# Reading the interface of a nanobody against a DUF3461 protein

The starting design is a nanobody modelled against a bacterial DUF3461 family protein, where it rests on helices and reaches toward a neighbouring strand and loop.

Target: MSDFPTLEELGVTSTEEVVRYSLSREAHLDVLKIHYKRRSGSLLAKSKKFHFRRGLNHSGEAKGEVNCTVQHVSPQLLLAIEELRSLMAERPIRKRAEIKKAIYEKLDNLDVVIDSKLQHLRQQLDDLD

Starting nanobody: QVQLQESGGGLVQAGSSLRLACAATGSISGLSIMGWYRQAPGKQRGMVAIISSRGSTLYADSVKGRFTISRDNAKNTVYLQMNSLKPEDTATYYCHAFIIYRDRPYLDSNNYWGQGTQVTVSS

The binder's Ile33 (CDR1), Ile50 and Leu58 (CDR2), and Phe98 (CDR3) together cover a hydrophobic patch of target Pro75, Leu78 and Leu79. Binder Arg54 and Arg102 form salt bridges with target Glu9. Numbering is sequential, following no antibody scheme. All structures and binding effects here are computed rather than measured.

## D108A

Problem: Does D108A raise, lower or preserve predicted binding?

Solution: It raises it. In CDR3, Asp108 lies against target Leu56, whereas alanine meets target Arg53. Removing a charge beside a hydrophobic residue may be what helps. This mutant becomes the current lead.

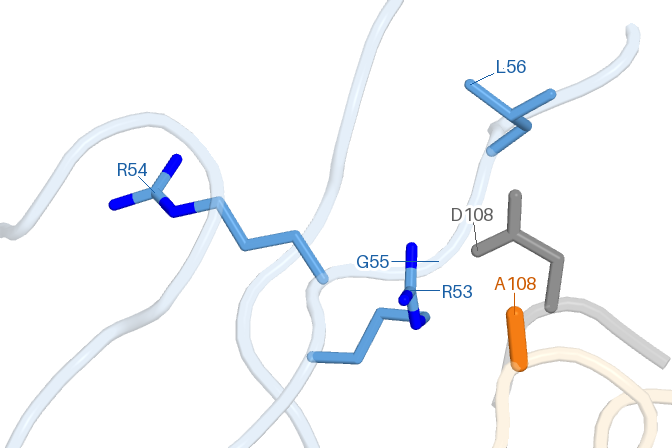
D108A, with the old side chain gray, the new one orange, and target Arg53 through Leu56 blue. Each close-up shows one of several predicted models, with close polar atoms joined by dashes; the discussion ignores those that don't recur across predictions.

## S56R

Problem: What does S56R do to affinity?

Solution: Predicted affinity falls sharply. Ser56 in CDR2 hydrogen-bonds to target Glu83, but the mutant has no reliable placement. Arginine may be too bulky here, despite its complementary charge. Serine stays.

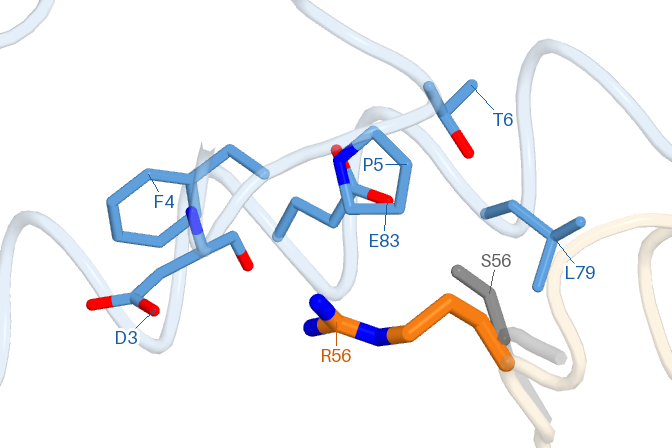
S56R overlaid on the earlier pose, near target Pro5, Leu79 and Glu83.

## R54K

Problem: Is R54K likely to harm binding?

Solution: No, it is predicted to be roughly neutral. In the current lead, CDR2's Arg54 forms salt bridges with target Glu8 and Glu9. Lysine keeps only the contact with target Pro5, and the binder shifts, suggesting those bridges are dispensable. The swap is not kept.

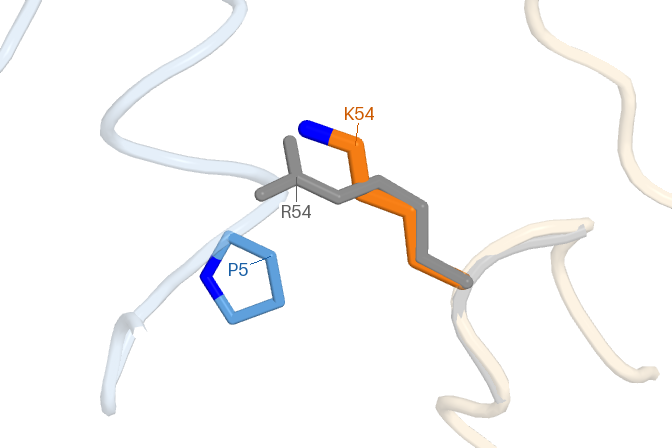
R54K beside target Pro5, with the old binder overlaid on the new pose.

## I100M

Problem: Does I100M strengthen, weaken or preserve binding?

Solution: It greatly weakens modelled binding. Ile100 in CDR3 only grazes target Gln76, yet the mutant finds no convincing fit. So faint a contact cannot explain the loss. The current lead stands.

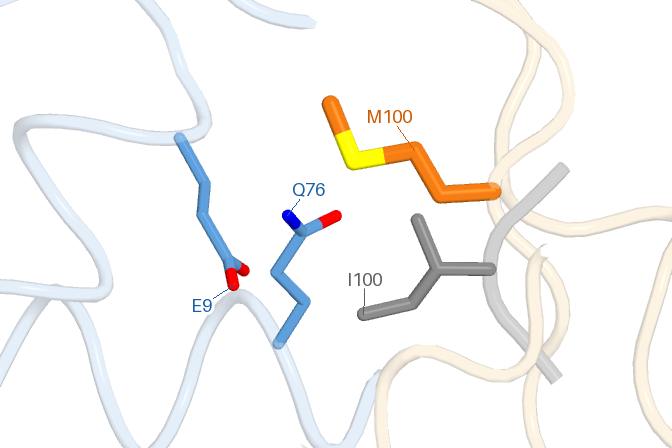
I100M with target Glu9 and Gln76.

## S52I

Problem: How does S52I affect affinity?

Solution: Computed affinity drops steeply. Ser52 in CDR2 just brushes target Leu79, and with isoleucine the binder's placement becomes uncertain. There may be no room for a larger, branched side chain. Serine remains.

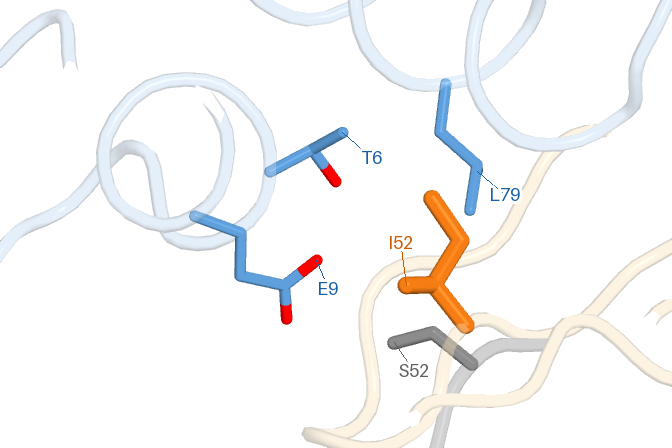
S52I overlaid on the earlier pose, near target Thr6, Glu9 and Leu79.

## F98Y

Problem: Is F98Y likely to hurt binding?

Solution: No, predicted binding holds steady. Phe98 in CDR3 rests on target Pro75 and Gln76, and tyrosine retains the Pro75 contact. An aromatic ring against proline seems sufficient, with little gained from the hydroxyl. Phenylalanine stays.

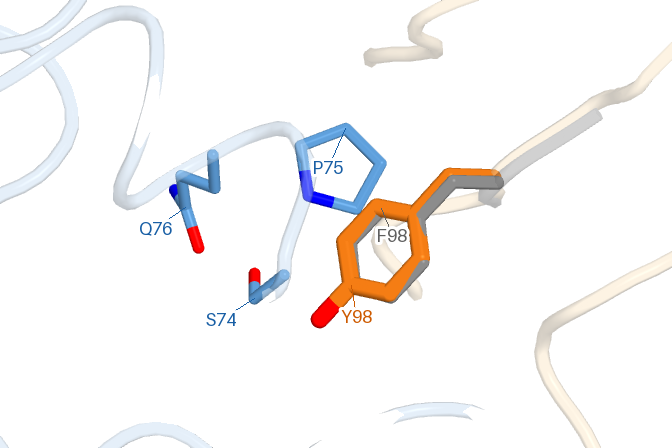
F98Y with target Ser74, Pro75 and Gln76.

## I100P and L107F

Problem: Do I100P and L107F together raise, lower or preserve binding?

Solution: They raise predicted binding. In CDR3, Pro100 skims target Gln76 as isoleucine does. Leu107 hardly reaches target Arg53, but Phe107 nestles against target Leu10, Phe50 and Phe52, and its backbone hydrogen-bonds to the target's at His51 and Arg53. Binder Asp103 gains a salt bridge to that arginine, and binder Tyr106 reaches target Leu29.

Aromatic packing and strand pairing plausibly help, while proline may stiffen the loop, but neither swap is tested alone. Both enter the current lead.

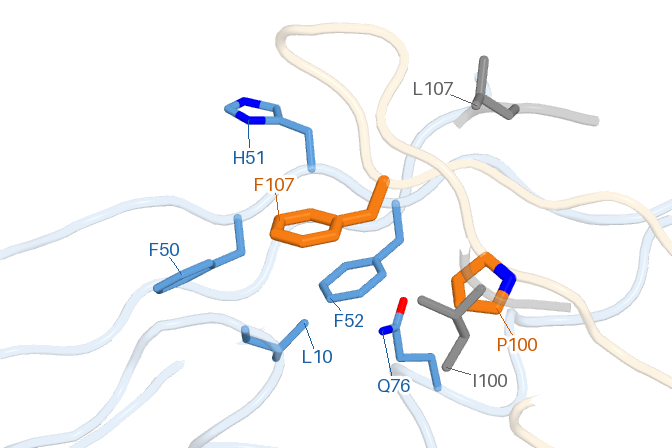
I100P and L107F with target Leu10, Phe50, Phe52 and Gln76, the old binder overlaid on the new pose.

## R54W

Problem: What does R54W do to affinity?

Solution: Expected affinity falls heavily. Binder Arg54 touches target Pro5 and pairs with Glu8 and Glu9, while the mutant lacks a dependable pose. Since lysine is tolerated without those bridges, tryptophan's bulk or lack of charge may be responsible. Arginine stays.

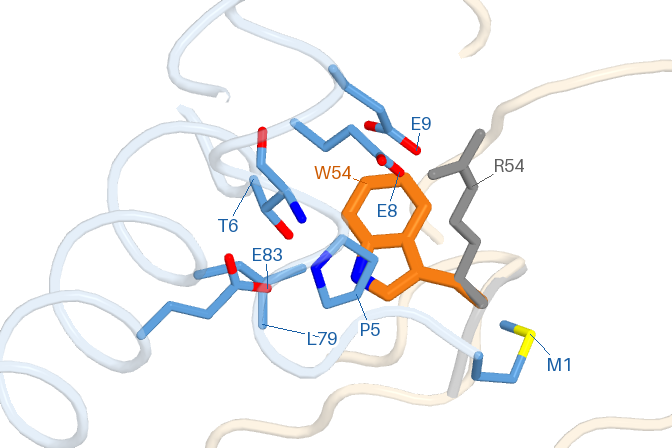
R54W overlaid on the earlier pose, near target Pro5, Glu8 and Glu9.

## S56D and F98S

Problem: Are S56D and F98S together likely to be harmful?

Solution: Yes, predicted binding is far weaker, and no clear pose emerges. Aspartate may repel target Glu83, the hydrogen-bond partner of binder Ser56, while F98S removes the ring covering target Pro75 and Gln76. Either could be responsible, and neither is kept.

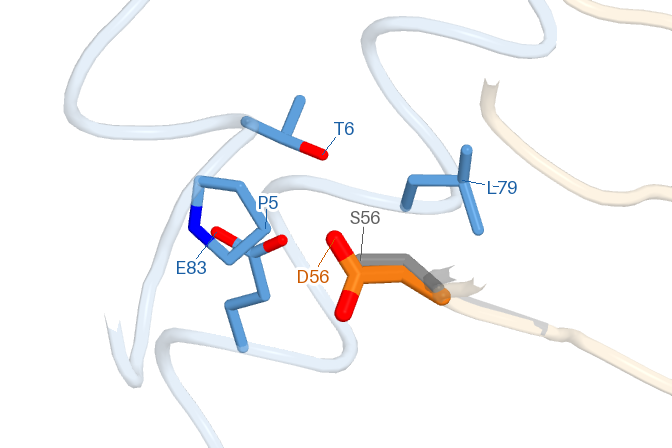
S56D overlaid on the earlier pose, near target Leu79 and Glu83.

## I50T

Problem: Does I50T increase, reduce or maintain binding?

Solution: It severely reduces computed binding. Binder Ile50 sits against target Pro75 and Leu79, and the mutant cannot be placed reliably. Smaller, polar threonine probably covers this hydrophobic patch poorly. The current lead is unchanged.

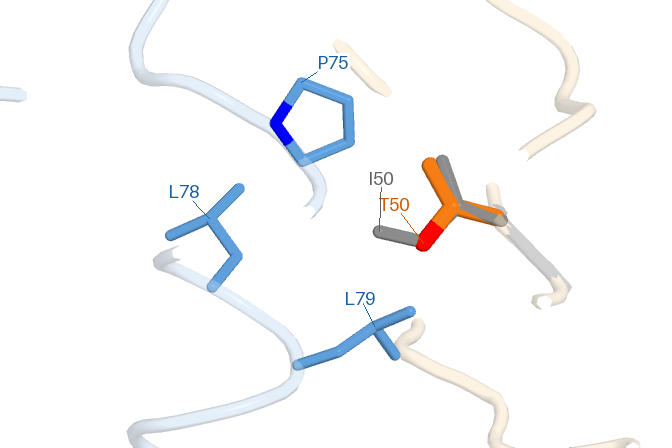
I50T overlaid on the earlier pose, near target Pro75, Leu78 and Leu79.

## I33L and I50M

Problem: What do I33L and I50M together do to affinity?

Solution: Predicted affinity plunges. Both binder isoleucines contact target Pro75 and Leu79, and replacing them leaves the pose unresolved. The replacements are hydrophobic too, so shape probably matters at one or both positions. The pair is dropped.

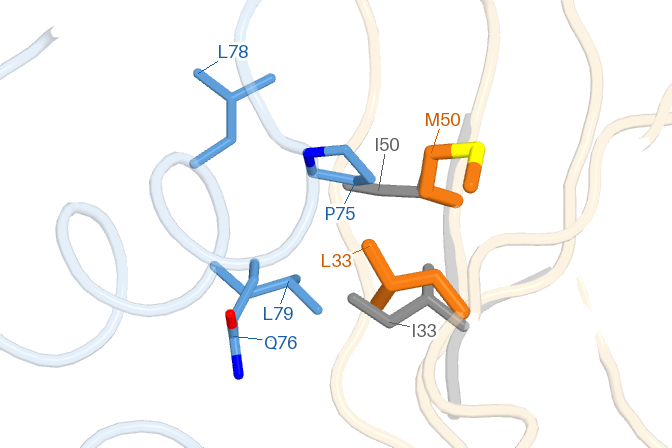
I33L and I50M overlaid on the earlier pose, near target Pro75, Gln76 and Leu79.

## P100G

Problem: Is P100G likely to harm binding?

Solution: Yes, modelled binding weakens. Glycine loses proline's light touch on target Gln76. Farther along CDR3, Asp103 loses its salt bridge and Phe107 leaves target Leu10 and Phe50. Together with the methionine result, this suggests position 100 suits conformationally restricted residues. Proline stays.

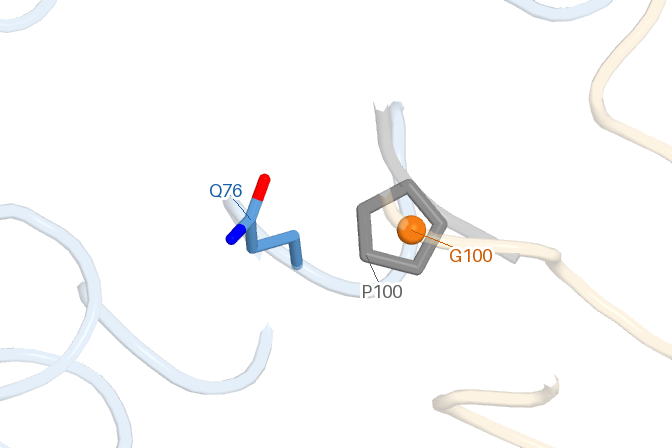
P100G with target Gln76.

## L58I

Problem: Does L58I raise, lower or preserve binding?

Solution: It raises expected binding. Binder Leu58 contacts target Leu78 and Glu82, and isoleucine adds Leu79. The pose shifts, bringing binder Tyr37 and His96 onto target Leu56, although binder Ser56 loses its packing against target Leu79. Branching nearer the backbone may fit this helix better. This mutant becomes the current lead.

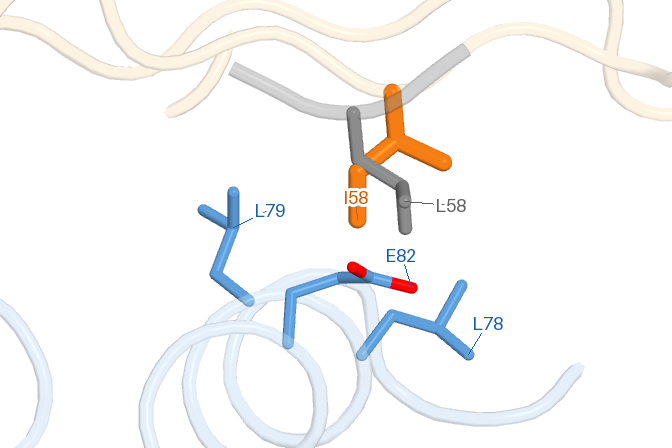
L58I with target Leu78, Leu79 and Glu82.

## N111F

Problem: How does N111F change affinity?

Solution: It lowers predicted affinity. Asn111 in CDR3 touches target Leu56 and makes backbone hydrogen bonds with target Ser59. Phenylalanine instead meets target Gly55, His72 and Pro75 and bonds to Gly60 through the backbone, while binder Tyr37 leaves target Leu56. The new contacts apparently fail to repay those lost, so asparagine remains.

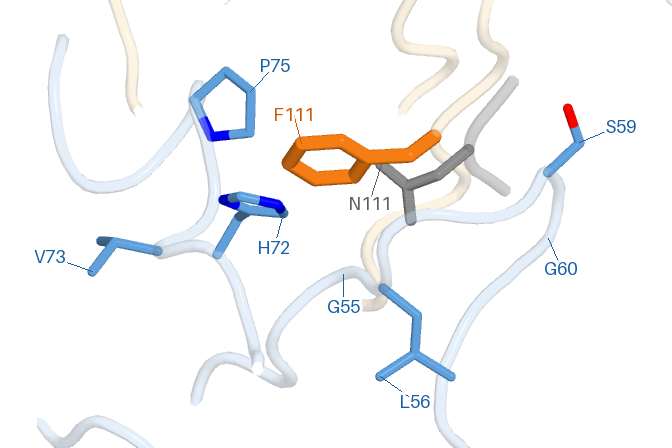
N111F with target Leu56, Ser59, Gly60, His72 and Pro75.

## D103E

Problem: Is D103E likely to be harmful?

Solution: Yes, computed binding is much weaker. Asp103 in CDR3 forms a salt bridge with target Arg53, whereas glutamate holds no consistent contact. The charge is unchanged, so the extra length probably spoils the geometry. Aspartate stays.

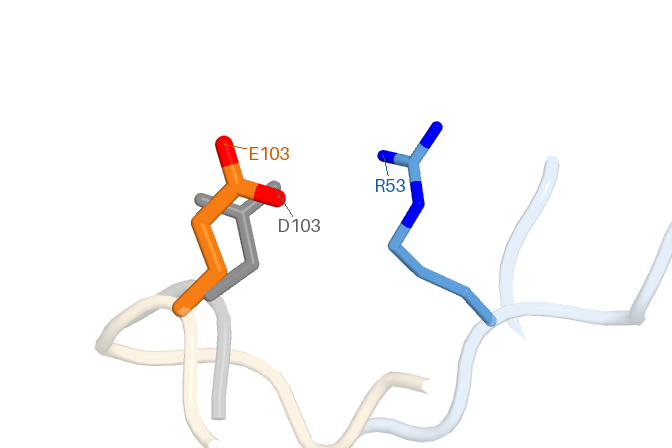
D103E with target Arg53.

## S109T

Problem: Does S109T strengthen, weaken or preserve binding?

Solution: It sharply weakens predicted binding. Ser109 in CDR3 brushes target Ser59, while threonine grazes target Gly55 and Ser74. Binder Phe98 loses target Leu56 and Ser74, and binder Asn110 loses target Ser59. The added methyl may displace the loop, and the swap is dropped.

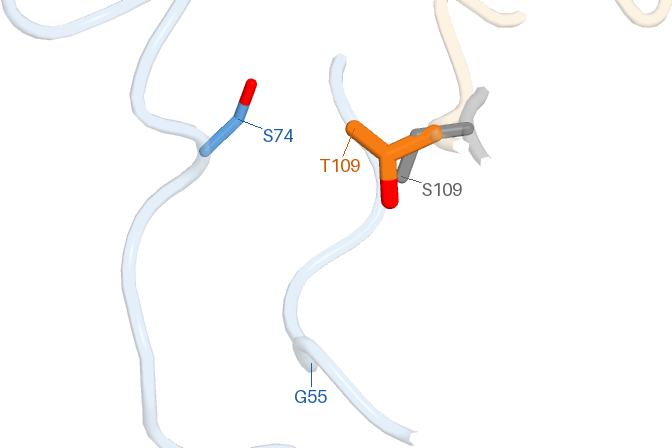
S109T with target Gly55 and Ser74.

## S56D and N111G

Problem: What do S56D and N111G together do to affinity?

Solution: Modelled affinity falls steeply, leaving no trustworthy pose. Binder Ser56 now only skims target Leu79, while binder Asn111 holds target Leu56 and Ser59. Added charge near target Glu83 or a looser CDR3 could explain the loss. Neither swap is kept.

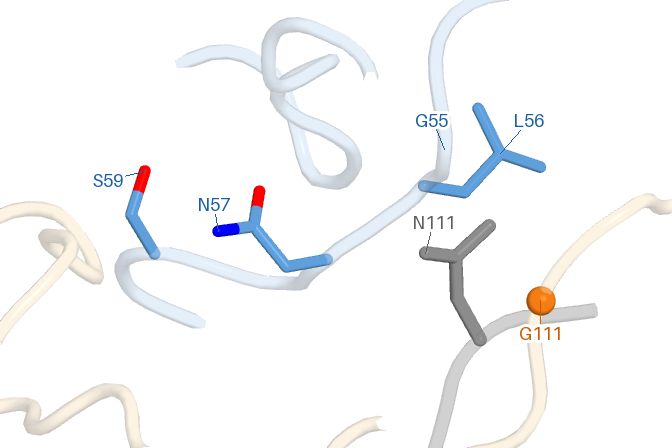
N111G with target Gly55, Leu56, Asn57 and Ser59.

## D108A, I100P, L107F and L58I together

The best design overall carries these four swaps. Its predicted binding is far better than the starting design's, and its interface is modelled with confidence.

Final nanobody: QVQLQESGGGLVQAGSSLRLACAATGSISGLSIMGWYRQAPGKQRGMVAIISSRGSTIYADSVKGRFTISRDNAKNTVYLQMNSLKPEDTATYYCHAFIPYRDRPYFASNNYWGQGTQVTVSS

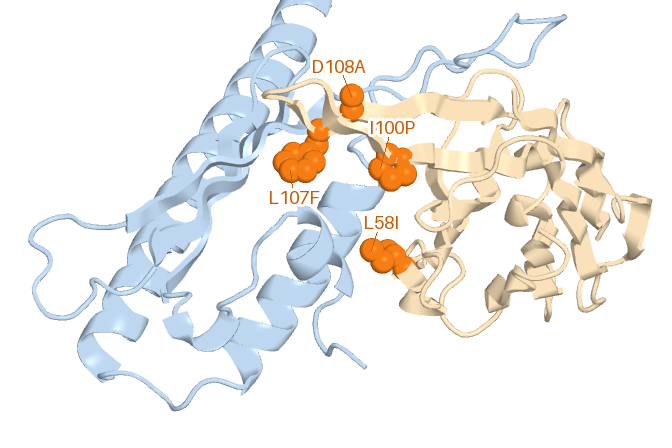
The final complex, target pale blue and binder pale orange, with the changed side chains as orange spheres.

## What this target wants

On the helical patch of target Pro75, Leu78 and Leu79, the predictions favor closely fitted hydrophobic residues: isoleucines at binder positions 33, 50 and 58, and an aromatic ring at 98. Nearby, they favor small serines at binder positions 52 and 56, and arginine or lysine at 54.

Along the target strand from Phe50 to Arg53, the favored CDR3 combines aromatic Tyr106 and Phe107 with short, acidic Asp103, supported by rigid Pro100 and small Ala108. The target loop from Leu56 to Ser59 is held by binder Asn110 through Trp113, through packing and backbone hydrogen bonds.

The predictions discourage bulky replacements at binder positions 52, 54, 56 and 111, a small polar residue at 50, and flexibility at 100. They also disfavor the seemingly conservative D103E and S109T, suggesting that this target is as particular about length and branching as about chemical class.